# Designing an antibody against a GspB domain

The target is a type II secretion system protein from Sphaerotilaceae that contains a GspB C-terminal domain; the sequence here may cover just one domain. Its binding site combines strands bearing hydrophobic side chains, a short helix and loops with charged residues.

Target: MPRLAELPDSTRRDLPKLAISGSVYSDDPASRFVMINGEVMREGARLGPELVLEHIGPRELVLRFRGQRYRQPI

Starting antibody Fv: VH: QVQLQESGPGLVKPSETLSVTCTVSGGSSDDVYVFWGWIRQPPGKGLEWIGSILHDGSTNYNPSLKSRVTISVDTSKNQFSLKLSSVTAADTAVYYCARMAVRFRERGGRRTIIIEFHWGQGTLVTVSS VL: DIQMTQSPSTLSASVGDSVTITCRASQSIGKSLAWYQQKPGKAPKLLIYKASTLESGVPSRFSGSGSGTEFTLTISSLQPDDFATYYCQQMYDGLITFGQGTKLEIK

Backbone model:
């Protein structure tokens, strides 16, 4: 799974900006969230029309943009 | 019920350090995310954010103030503190603390999110010789 | 970095009126906008967060809308208690910026 920096330039240009200001991780997925763009976001949240927050890890997120999964540090 | 109470010196001389403390009562041990912030308001003017600290100790400071600001938390005393160094008359303001907390609540087999926001009543600090 | 501009600076209205206050961000902030009410000598009170979500206990005559760069606070059927100064606030980038405020005065 590519990191954000490993995505094609054209894909990275189209990504919305995400400002991450903290997270809560737990082994129980129902007890996870990340503060993105001033909002509490849980796994499965839509962050834009083509962008979904797929997984919240302890130190990184997995996102899906236009069907492409990638990982980004918290 | 959460309550925030600011305590400050009232009067500070120019070039000295302004120190304000916020005491939190009624907080919940169930809170999993806590954000503390300092905001100030010069008399007759608008609100200005000073800085913040998260539950993990990370801080964010207003860039225009960051060289003079220290924010800290003492969890054993339920206290959140601001120090602003090298003050001038421009630092005369009402100083507010604010707190945002997030916790989970289980209802009908679902885990929902509760977000609470609270502000203190403010404390005036005047910078004058 | 992100600047918030409110309009108007002062608004005069009568009890029973509906009013709209506008807040513009210098860049897109999604829905990361809050509205506050402040009366003289009191702390600001949170009314709305996430652009349109009412804080608990806030009357339904308050409503917010918008996303991106343009946001509105609407107060329908003004009550005497609503005459105050209103501020918008963003928290999009982890930094906090307030608008300069809108004073809502009784006509």
């Amino acid at each position: 799974m590519p990191r954000l920096a490993e995505l094609p330039d054209s894909t990275r240009r189209d990504l919305p900006k995400l400002a991450i200001s903290g997270s809560v991780y737990s082994d129980d997925p129902a007890s996870r969230f990340v503060m993105i763009n001033g909002e509490v976001m849980r796994e499965g949240a839509r962050l834009g029309p083509e962008l979904v927050l797929e997984h919240i890890g302890p130190r990184e997120l997995v996102l899906r943009f236009r069907g492409q999964r990638y990982r980004q540090p918290i | 019920q959460v309550q925030l109470q600011e305590s400050g010196p009232g009067l500070v001389k120019p070039s000295e350090t302004l120190s304000v403390t916020c005491t939190v009562s009624g907080g919940s041990s169930d809170d999993v995310y806590v954000f503390w912030g300092w905001i100030r308001q010069p008399p007759g003017k608008g609100l200005e954010w000073i800085g913040s600290i998260l539950h993990d100790g990370s801080t964010n400071y207003n860039p225009s103030l960051k060289s003079r600001v220290t924010i800290s938390v003492d969890t054993s005393k339920n206290q959140f503190s601001l120090k602003l160094s090298s003050v001038t008359a421009a630092d005369t303001a009402v100083y507010y603390c604010a707190r945002m907390a997030v916790r989970f609540r289980e209802r009908g087999g679902r885990r929902t999110i509760i977000i609470e926001f609270h502000w203190g009543q403010g404390t005036l600090v005047t910078v004058s010789s | 970095d992100i600047q918030m501009t409110q309009s108007p600076s002062t608004l005069s209205a009568s009890v029973g009126d509906s009013v709209t206050i506008t807040c513009r961000a210098s860049q897109s902030i999604g829905k990361s906008l809050a509205w506050y009410q402040q009366k003289p000598g009191k702390a600001p009170k949170l009314l709305i967060y996430k652009a349109s979500t009412l804080e608990s206990g806030v009357p339904s005559r308050f409503s917010g809308s918008g996303s991106g760069t343009e946001f509105t606070l609407t107060i329908s059927s003004l009550q005497p208690d609503d005459f105050a100064t209103y501020y918008c606030q963003q928290m999009y980038d982890g930094l906090i910026t307030f608008g300069q405020g809108t004073k809502l005065e009784i006509k």

All structures and binding outcomes here are computed, not measured. Numbering runs sequentially along each chain rather than following an antibody scheme. Each candidate is made from, and compared with, the best design so far, called the working design.

## Heavy-chain Tyr33Val+Arg111Leu

Tyr33 hydrogen-bonds to the backbone of target Ser21 and lies against Gly22, Val24, Phe33 and Met35. Arg111 salt-bridges target Asp28, touches Ala30 and hydrogen-bonds to Ser31 and Arg42. Suppose both are replaced: is a poorer binder predicted?

Result: Yes, a far poorer one, with no reliable placement on the target. Losing an aromatic ring and polar bonds together may be responsible.

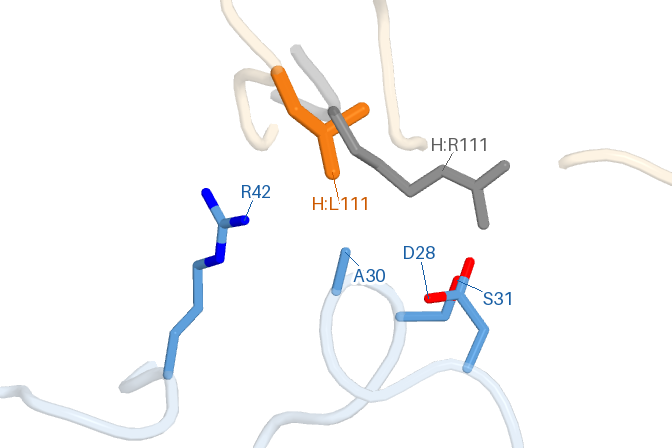
Heavy-chain Arg111Leu, old side chain gray and new orange, with target Asp28, Ala30, Ser31 and Arg42 in blue. In every panel, a dashed line is a polar contact in that particular model; the description keeps to bonds found in a majority of the models.

## Heavy-chain Ile113Pro

Ile113, in CDR-H3, rests against target Val40 and Arg42. True or false: proline strengthens predicted binding.

Result: True, and this becomes the working design. Pro113 keeps only the Val40 contact, so the benefit may come from stiffening the loop.

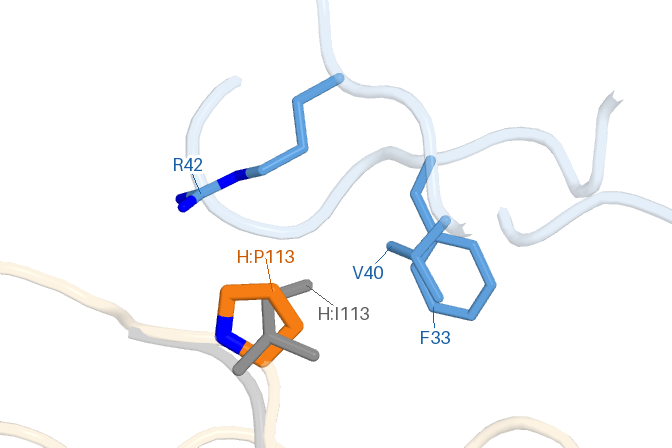
Heavy-chain Ile113Pro with target Phe33, Val40 and Arg42.

## Heavy-chain Arg111Pro+Phe117Tyr + light-chain Met91Lys

Arg111 contacts target Ala30, Ser31 and Arg42. Phe117 has no stable partner, and Met91 grazes target Asn37 and Gly38. Do these edits undermine the working design?

Result: No, they improve predicted binding and are carried forward. Pro111 retains target Ala30 and a backbone bond to Arg42, while Tyr117 stays unengaged. Lys91 meets target Gly38 through packing and a backbone-to-backbone hydrogen bond, a plausible but unisolated contribution.

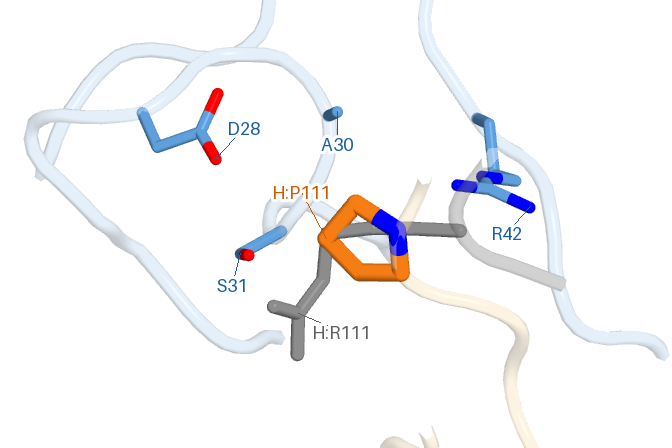
Heavy-chain Arg111Pro with target Asp28, Ala30, Ser31 and Arg42.

## Light-chain Lys31Phe

Lys31, in CDR-L1, only brushes target Glu39. Would phenylalanine make the binder better?

Result: Probably not; it is predicted to be worse. The ring covers the target loop from Arg46 to Pro49, but the antibody shifts. Heavy-chain Val32 loses target Val24 and heavy-chain Tyr33 loses target Gly22, costs that may outweigh the gains in this setting.

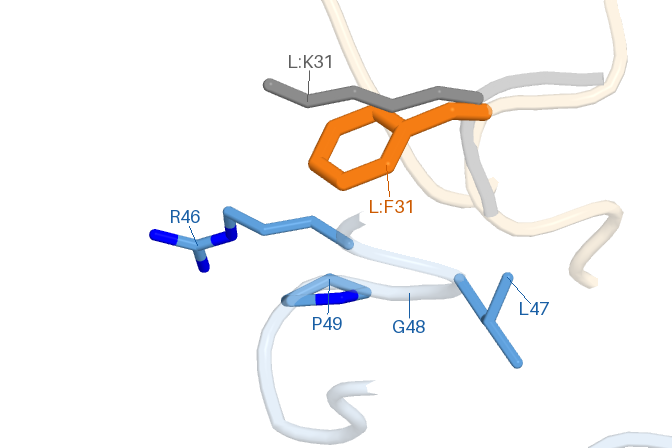
Light-chain Lys31Phe with target Arg46 to Pro49, the old binder overlaid on the new pose.

## Heavy-chain Trp36Arg + light-chain Glu55Asp+Lys91Met

Of these residues, only Lys91 steadily engages the target, at Gly38. Would this candidate bind better or worse than the working design?

Result: Far worse, by prediction. Arg36 and Asp55 make no lasting contact, and Met91 loses the bond to target Gly38. That loss may matter, as may changes within the antibody.

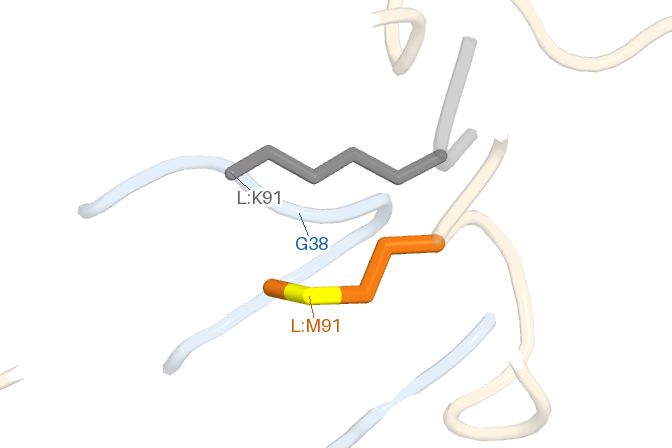
Light-chain Lys91Met with target Gly38.

## Heavy-chain Phe104Tyr+Arg110Phe + light-chain Tyr92Phe

Phe104 lies against target Ser31 and Phe33. Arg110 sits near the similarly charged target Arg42, and Tyr92 touches target Asn37. Suppose these edits are present: is a poorer binder expected?

Result: Yes, a much poorer one. Tyr104 adds a hydrogen bond to the backbone of target Ser31, Phe110 finds no steady partner, and Phe92 adds contact with target Lys17. These contacts do not explain the decline.

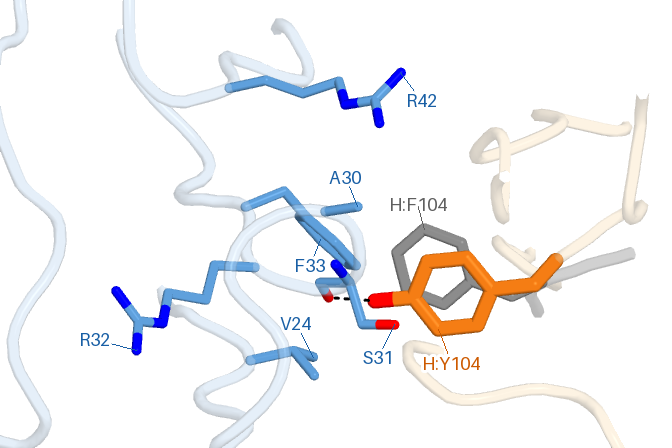
Heavy-chain Phe104Tyr with target Val24, Ser31 and Phe33.

## Heavy-chain Leu54Arg+Arg110Gln + light-chain Ser32Asn+Gly94Ala

Leu54 skims target Ser21 and Gly22, and Arg110 neighbors target Arg42. Ser32 hydrogen-bonds to the backbone of target Asn37, while Gly94 grazes target Ala19. True or false: these edits strengthen binding.

Result: False; predicted binding is far weaker. Arg54, Asn32 and Ala94 bond to the target backbone at Ile20, Leu47 and Lys17, respectively. However, the antibody moves, and heavy-chain Val32, Tyr33 and Phe104 lose contacts that the new bonds apparently cannot replace.

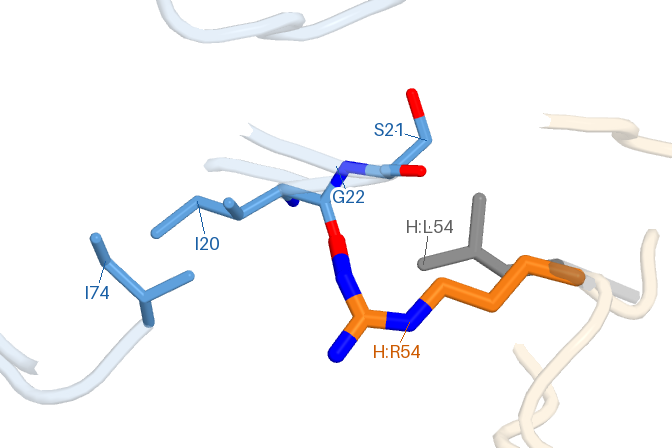
Heavy-chain Leu54Arg with target Ile20, Ser21 and Gly22, the old binder overlaid on the new pose.

## Heavy-chain Arg110Trp

Arg110 places its positive charge near target Arg42. Does tryptophan undermine the working design?

Result: Yes, computed binding weakens. Trp110 rests on target Ala30 and removes the like-charge pairing, so the contacts offer no clear reason.

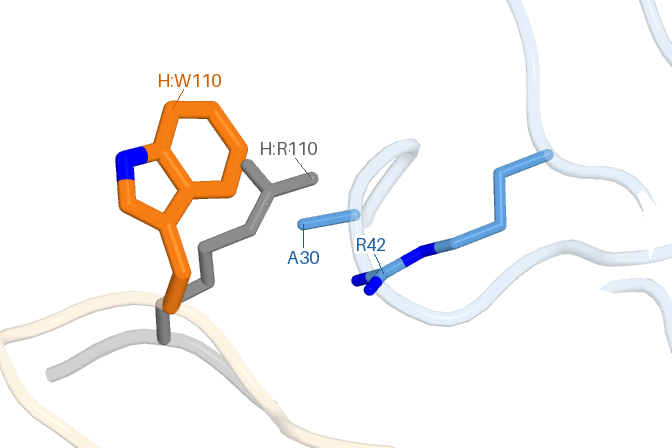
Heavy-chain Arg110Trp with target Ala30 and Arg42.

## Heavy-chain Val32Ile+Thr112Tyr + light-chain Lys91Pro+Asp93Thr

Val32 sits against target Val24 and Phe33, and Lys91 bonds to target Gly38. Thr112 brushes target Arg42, as Asp93 does target Lys17 and Ala19. Would these edits make the binder better?

Result: Probably not; it looks far worse, and no dependable complex is predicted. Proline lacks a backbone NH and might distort CDR-L3, but its effect is not isolated.

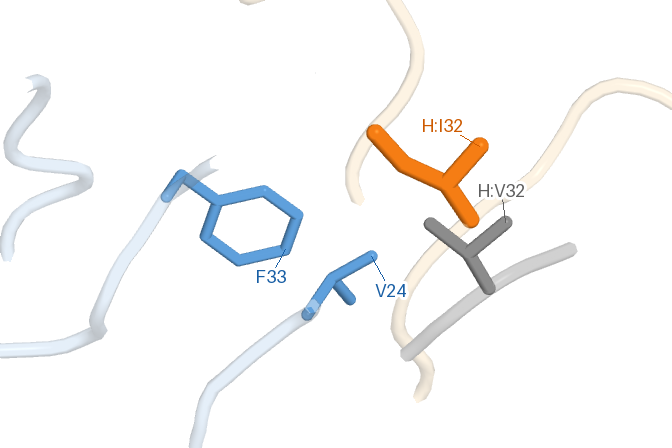
Heavy-chain Val32Ile with target Val24 and Phe33.

## Heavy-chain Trp36Arg+Ile115Val + light-chain Lys31Phe+Gly94Asn

Trp36 has no stable target contact, and Ile115 meets target Val40. Lys31 and Gly94 skim target Glu39 and Ala19, respectively. Would this candidate bind better or worse?

Result: Better, by prediction, and it becomes the working design. Arg36, Val115 and Asn94 behave much like their predecessors at the interface. Phe31 covers target Arg46 to Pro49, the antibody shifts, and heavy-chain Arg110 salt-bridges target Asp28. Lys31Phe alone makes these same gains yet fares worse, so the accompanying edits seem to tip the balance.

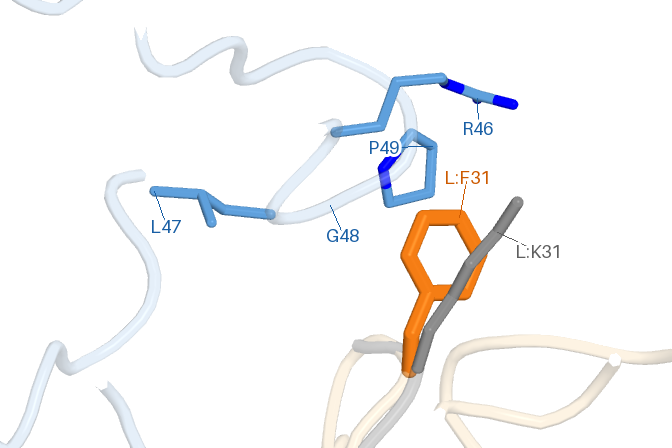
Light-chain Lys31Phe with target Arg46 to Pro49, the old binder overlaid on the new pose.

## Heavy-chain Val32Glu + light-chain Phe31Ile

Val32 contacts target Val24 and Phe33, while Phe31 spans target Arg46 to Pro49. Suppose both change: is a poorer binder predicted?

Result: Yes, a poorer one. Glu32 disengages, and Ile31 reaches only target Leu47 and Gly48. A charge probably suits the hydrophobic patch poorly, and isoleucine offers less surface than a ring.

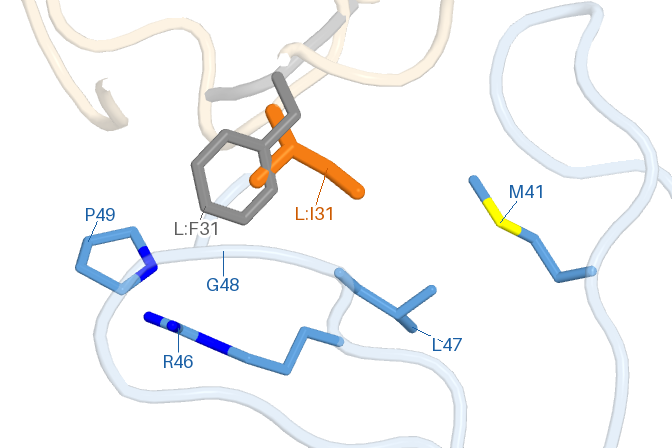
Light-chain Phe31Ile with target Met41 and Arg46 to Pro49.

## Heavy-chain Leu54His+Arg110Lys+Pro111Lys+Pro113Ile

Leu54 grazes target Ser21, and Arg110 engages target Asp28 and Ala30. The Pro111 backbone bonds to target Ser31, while Pro113 touches target Phe33 and Arg42. True or false: these edits strengthen binding.

Result: False; predicted binding is essentially unchanged, and the working design stays. Lys110 loses the salt bridge, but His54 settles against target Ser21, Lys111 engages target Ala30 and Ser31, and Ile113 keeps proline's partners. Gains and losses may cancel.

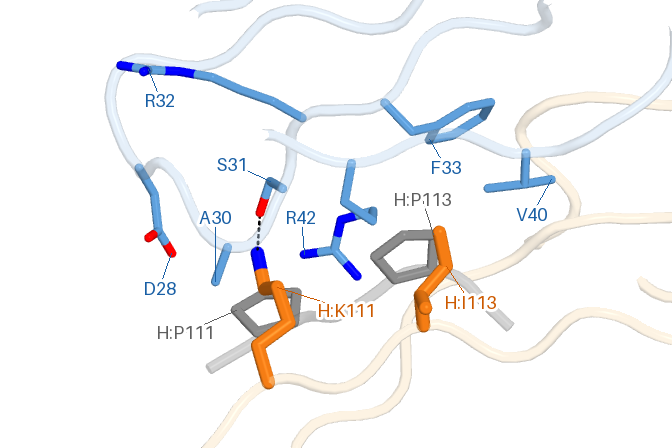
Heavy-chain Pro111Lys+Pro113Ile with target Ala30, Ser31, Phe33 and Arg42.

## Heavy-chain Tyr33Asp + light-chain Ser32Asp+Tyr92Gln

Tyr33 hydrogen-bonds to target Ser21 and touches Met35. Ser32 brushes target Asn37, and Tyr92 lies along target Lys17, bonding to its backbone. Do these edits undermine the working design?

Result: Yes, modelled binding falls sharply. Asp33 scarcely reaches target Met35, while Asp32 and Gln92 hold no steady contact. The smaller polar side chains probably cannot replace the tyrosines' packing.

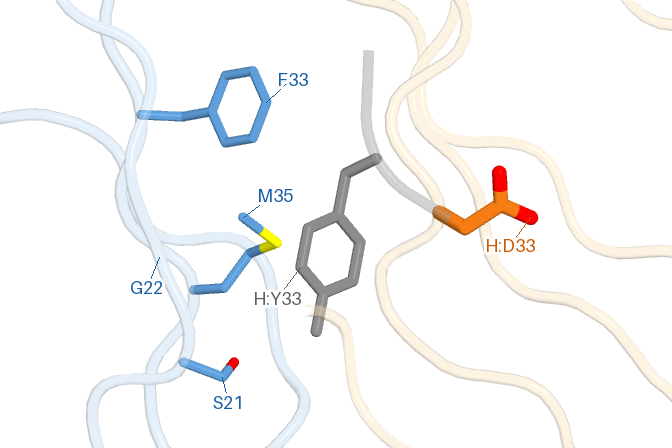
Heavy-chain Tyr33Asp with target Ser21, Gly22, Phe33 and Met35.

## Heavy-chain Leu54Asp+Pro111Arg + light-chain Ser32Glu+Tyr49Asp

Leu54 and Ser32 lightly touch target Ser21 and Asn37, respectively. Pro111 bonds to target Ser31, and framework Tyr49 rests against target Glu39. Would these edits make the binder better?

Result: Probably not; it looks far worse, with no convincing bound arrangement predicted. The added acids, particularly Asp49, might repel target Glu39.

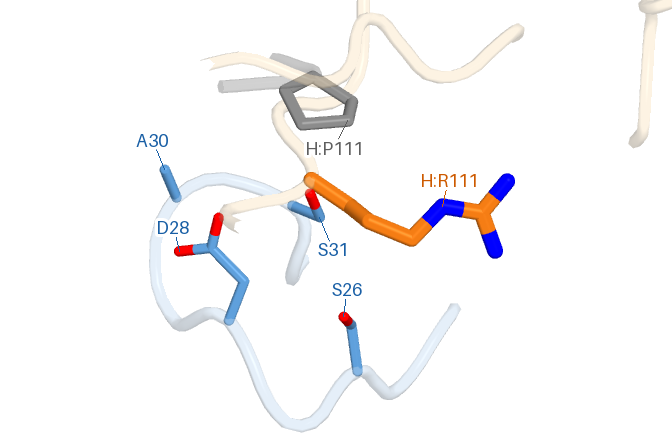
Heavy-chain Pro111Arg, overlaid on the earlier design's pose, with target Ser26, Asp28, Ala30 and Ser31.

## Heavy-chain Asp30Ser

Asp30, in CDR-H1, makes no lasting target contact. Would the serine candidate bind better or worse?

Result: Neither; predicted binding is about the same, and the edit is not kept. Ser30 is equally unengaged, which likely explains this.

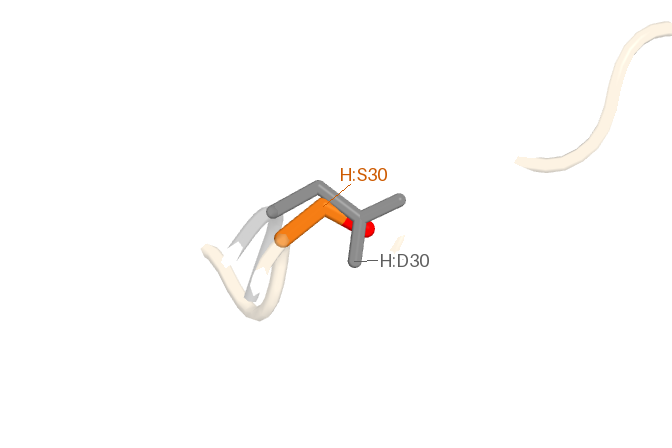
Heavy-chain Asp30Ser, with no target residue near enough to draw.

## Heavy-chain Asp30Ser+Phe35Asp

Neither CDR-H1 residue steadily touches the target. Suppose both change: is a poorer binder expected?

Result: No, a better one, which becomes the working design. Both positions remain unengaged, but packing appears elsewhere: heavy-chain Tyr33 with target Ser21, heavy-chain Val102 with target Val40, and light-chain Asp93 with target Lys17. Light-chain Phe31 loses target Pro49. Since Asp30Ser alone is neutral, Phe35Asp probably helps indirectly, alone or together with it.

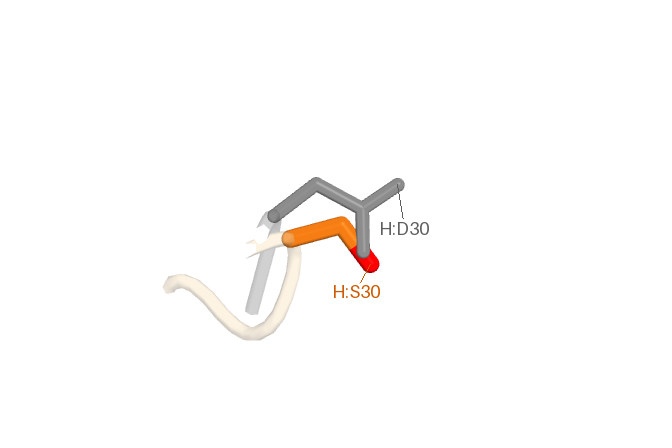
Heavy-chain Asp30Ser, with no target residue within drawing range.

## Heavy-chain Val102Trp + light-chain Tyr92Asp+Asp93Gln

Val102 contacts target Phe33 and Val40. Tyr92 and Asp93 both hold target Lys17, Asp93 through a salt bridge while its backbone bonds to target Asn37. True or false: these edits strengthen binding.

Result: False; predicted binding is far weaker, and the antibody cannot be placed reliably. Tryptophan may crowd the hydrophobic patch, while the light-chain edits may loosen the hold on target Lys17.

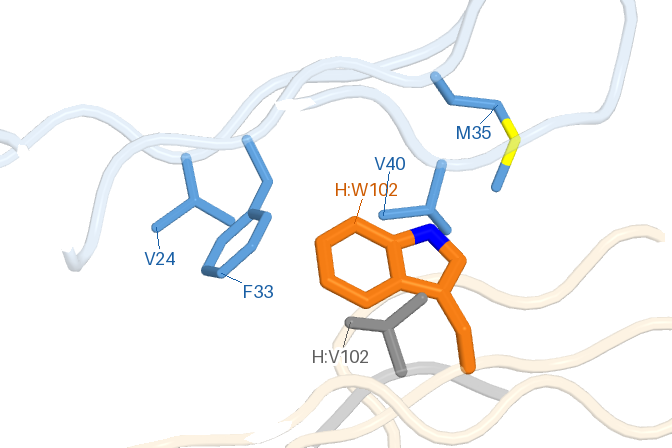
Heavy-chain Val102Trp with target Val24, Phe33, Met35 and Val40.

## What this target wants from a binder

The best design carries heavy-chain Asp30Ser+Phe35Asp+Trp36Arg+Arg111Pro+Ile113Pro+Ile115Val+Phe117Tyr and light-chain Lys31Phe+Met91Lys+Gly94Asn. It is predicted to bind far better than the start, with a confidently modelled interface.

Final design: VH: QVQLQESGPGLVKPSETLSVTCTVSGGSSSDVYVDRGWIRQPPGKGLEWIGSILHDGSTNYNPSLKSRVTISVDTSKNQFSLKLSSVTAADTAVYYCARMAVRFRERGGRPTPIVEYHWGQGTLVTVSS VL: DIQMTQSPSTLSASVGDSVTITCRASQSIGFSLAWYQQKPGKAPKLLIYKASTLESGVPSRFSGSGSGTEFTLTISSLQPDDFATYYCQQKYDNLITFGQGTKLEIK

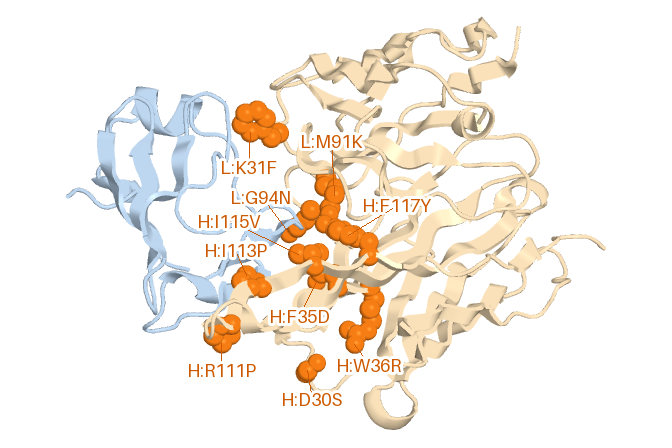
The final complex, target pale blue and binder pale orange, with side chains that differ from the start as orange spheres.

The predictions favor hydrophobic cover for target Val24, Phe33, Met35 and Val40, supplied by heavy-chain valines at 32, 102 and 115, Met100, and the rings of Tyr33 and Phe104. Prolines suit heavy-chain 111 and 113, beside target Ser31 and Phe33, although one combination replaces both without predicted loss.

Around this core, they favor complementary charges: heavy-chain Arg110 for target Asp28, light-chain Lys91 for target Glu39, and light-chain Asp93 for target Lys17. Heavy-chain Tyr117 and light-chain Lys50 and Tyr92 add hydrogen bonds. A ring at light-chain 31 covers the target loop around Leu47, but is favored only alongside other edits.

The predictions argue against acids at heavy-chain 32 and 33 or near target Glu39, and against replacing light-chain Lys91 or Tyr92, though these warnings rest on combined edits. Tryptophan at heavy-chain 110 is disfavored even alone. Above all, they favor judging each edit in the context of the whole antibody, because an added contact does not guarantee better predicted binding.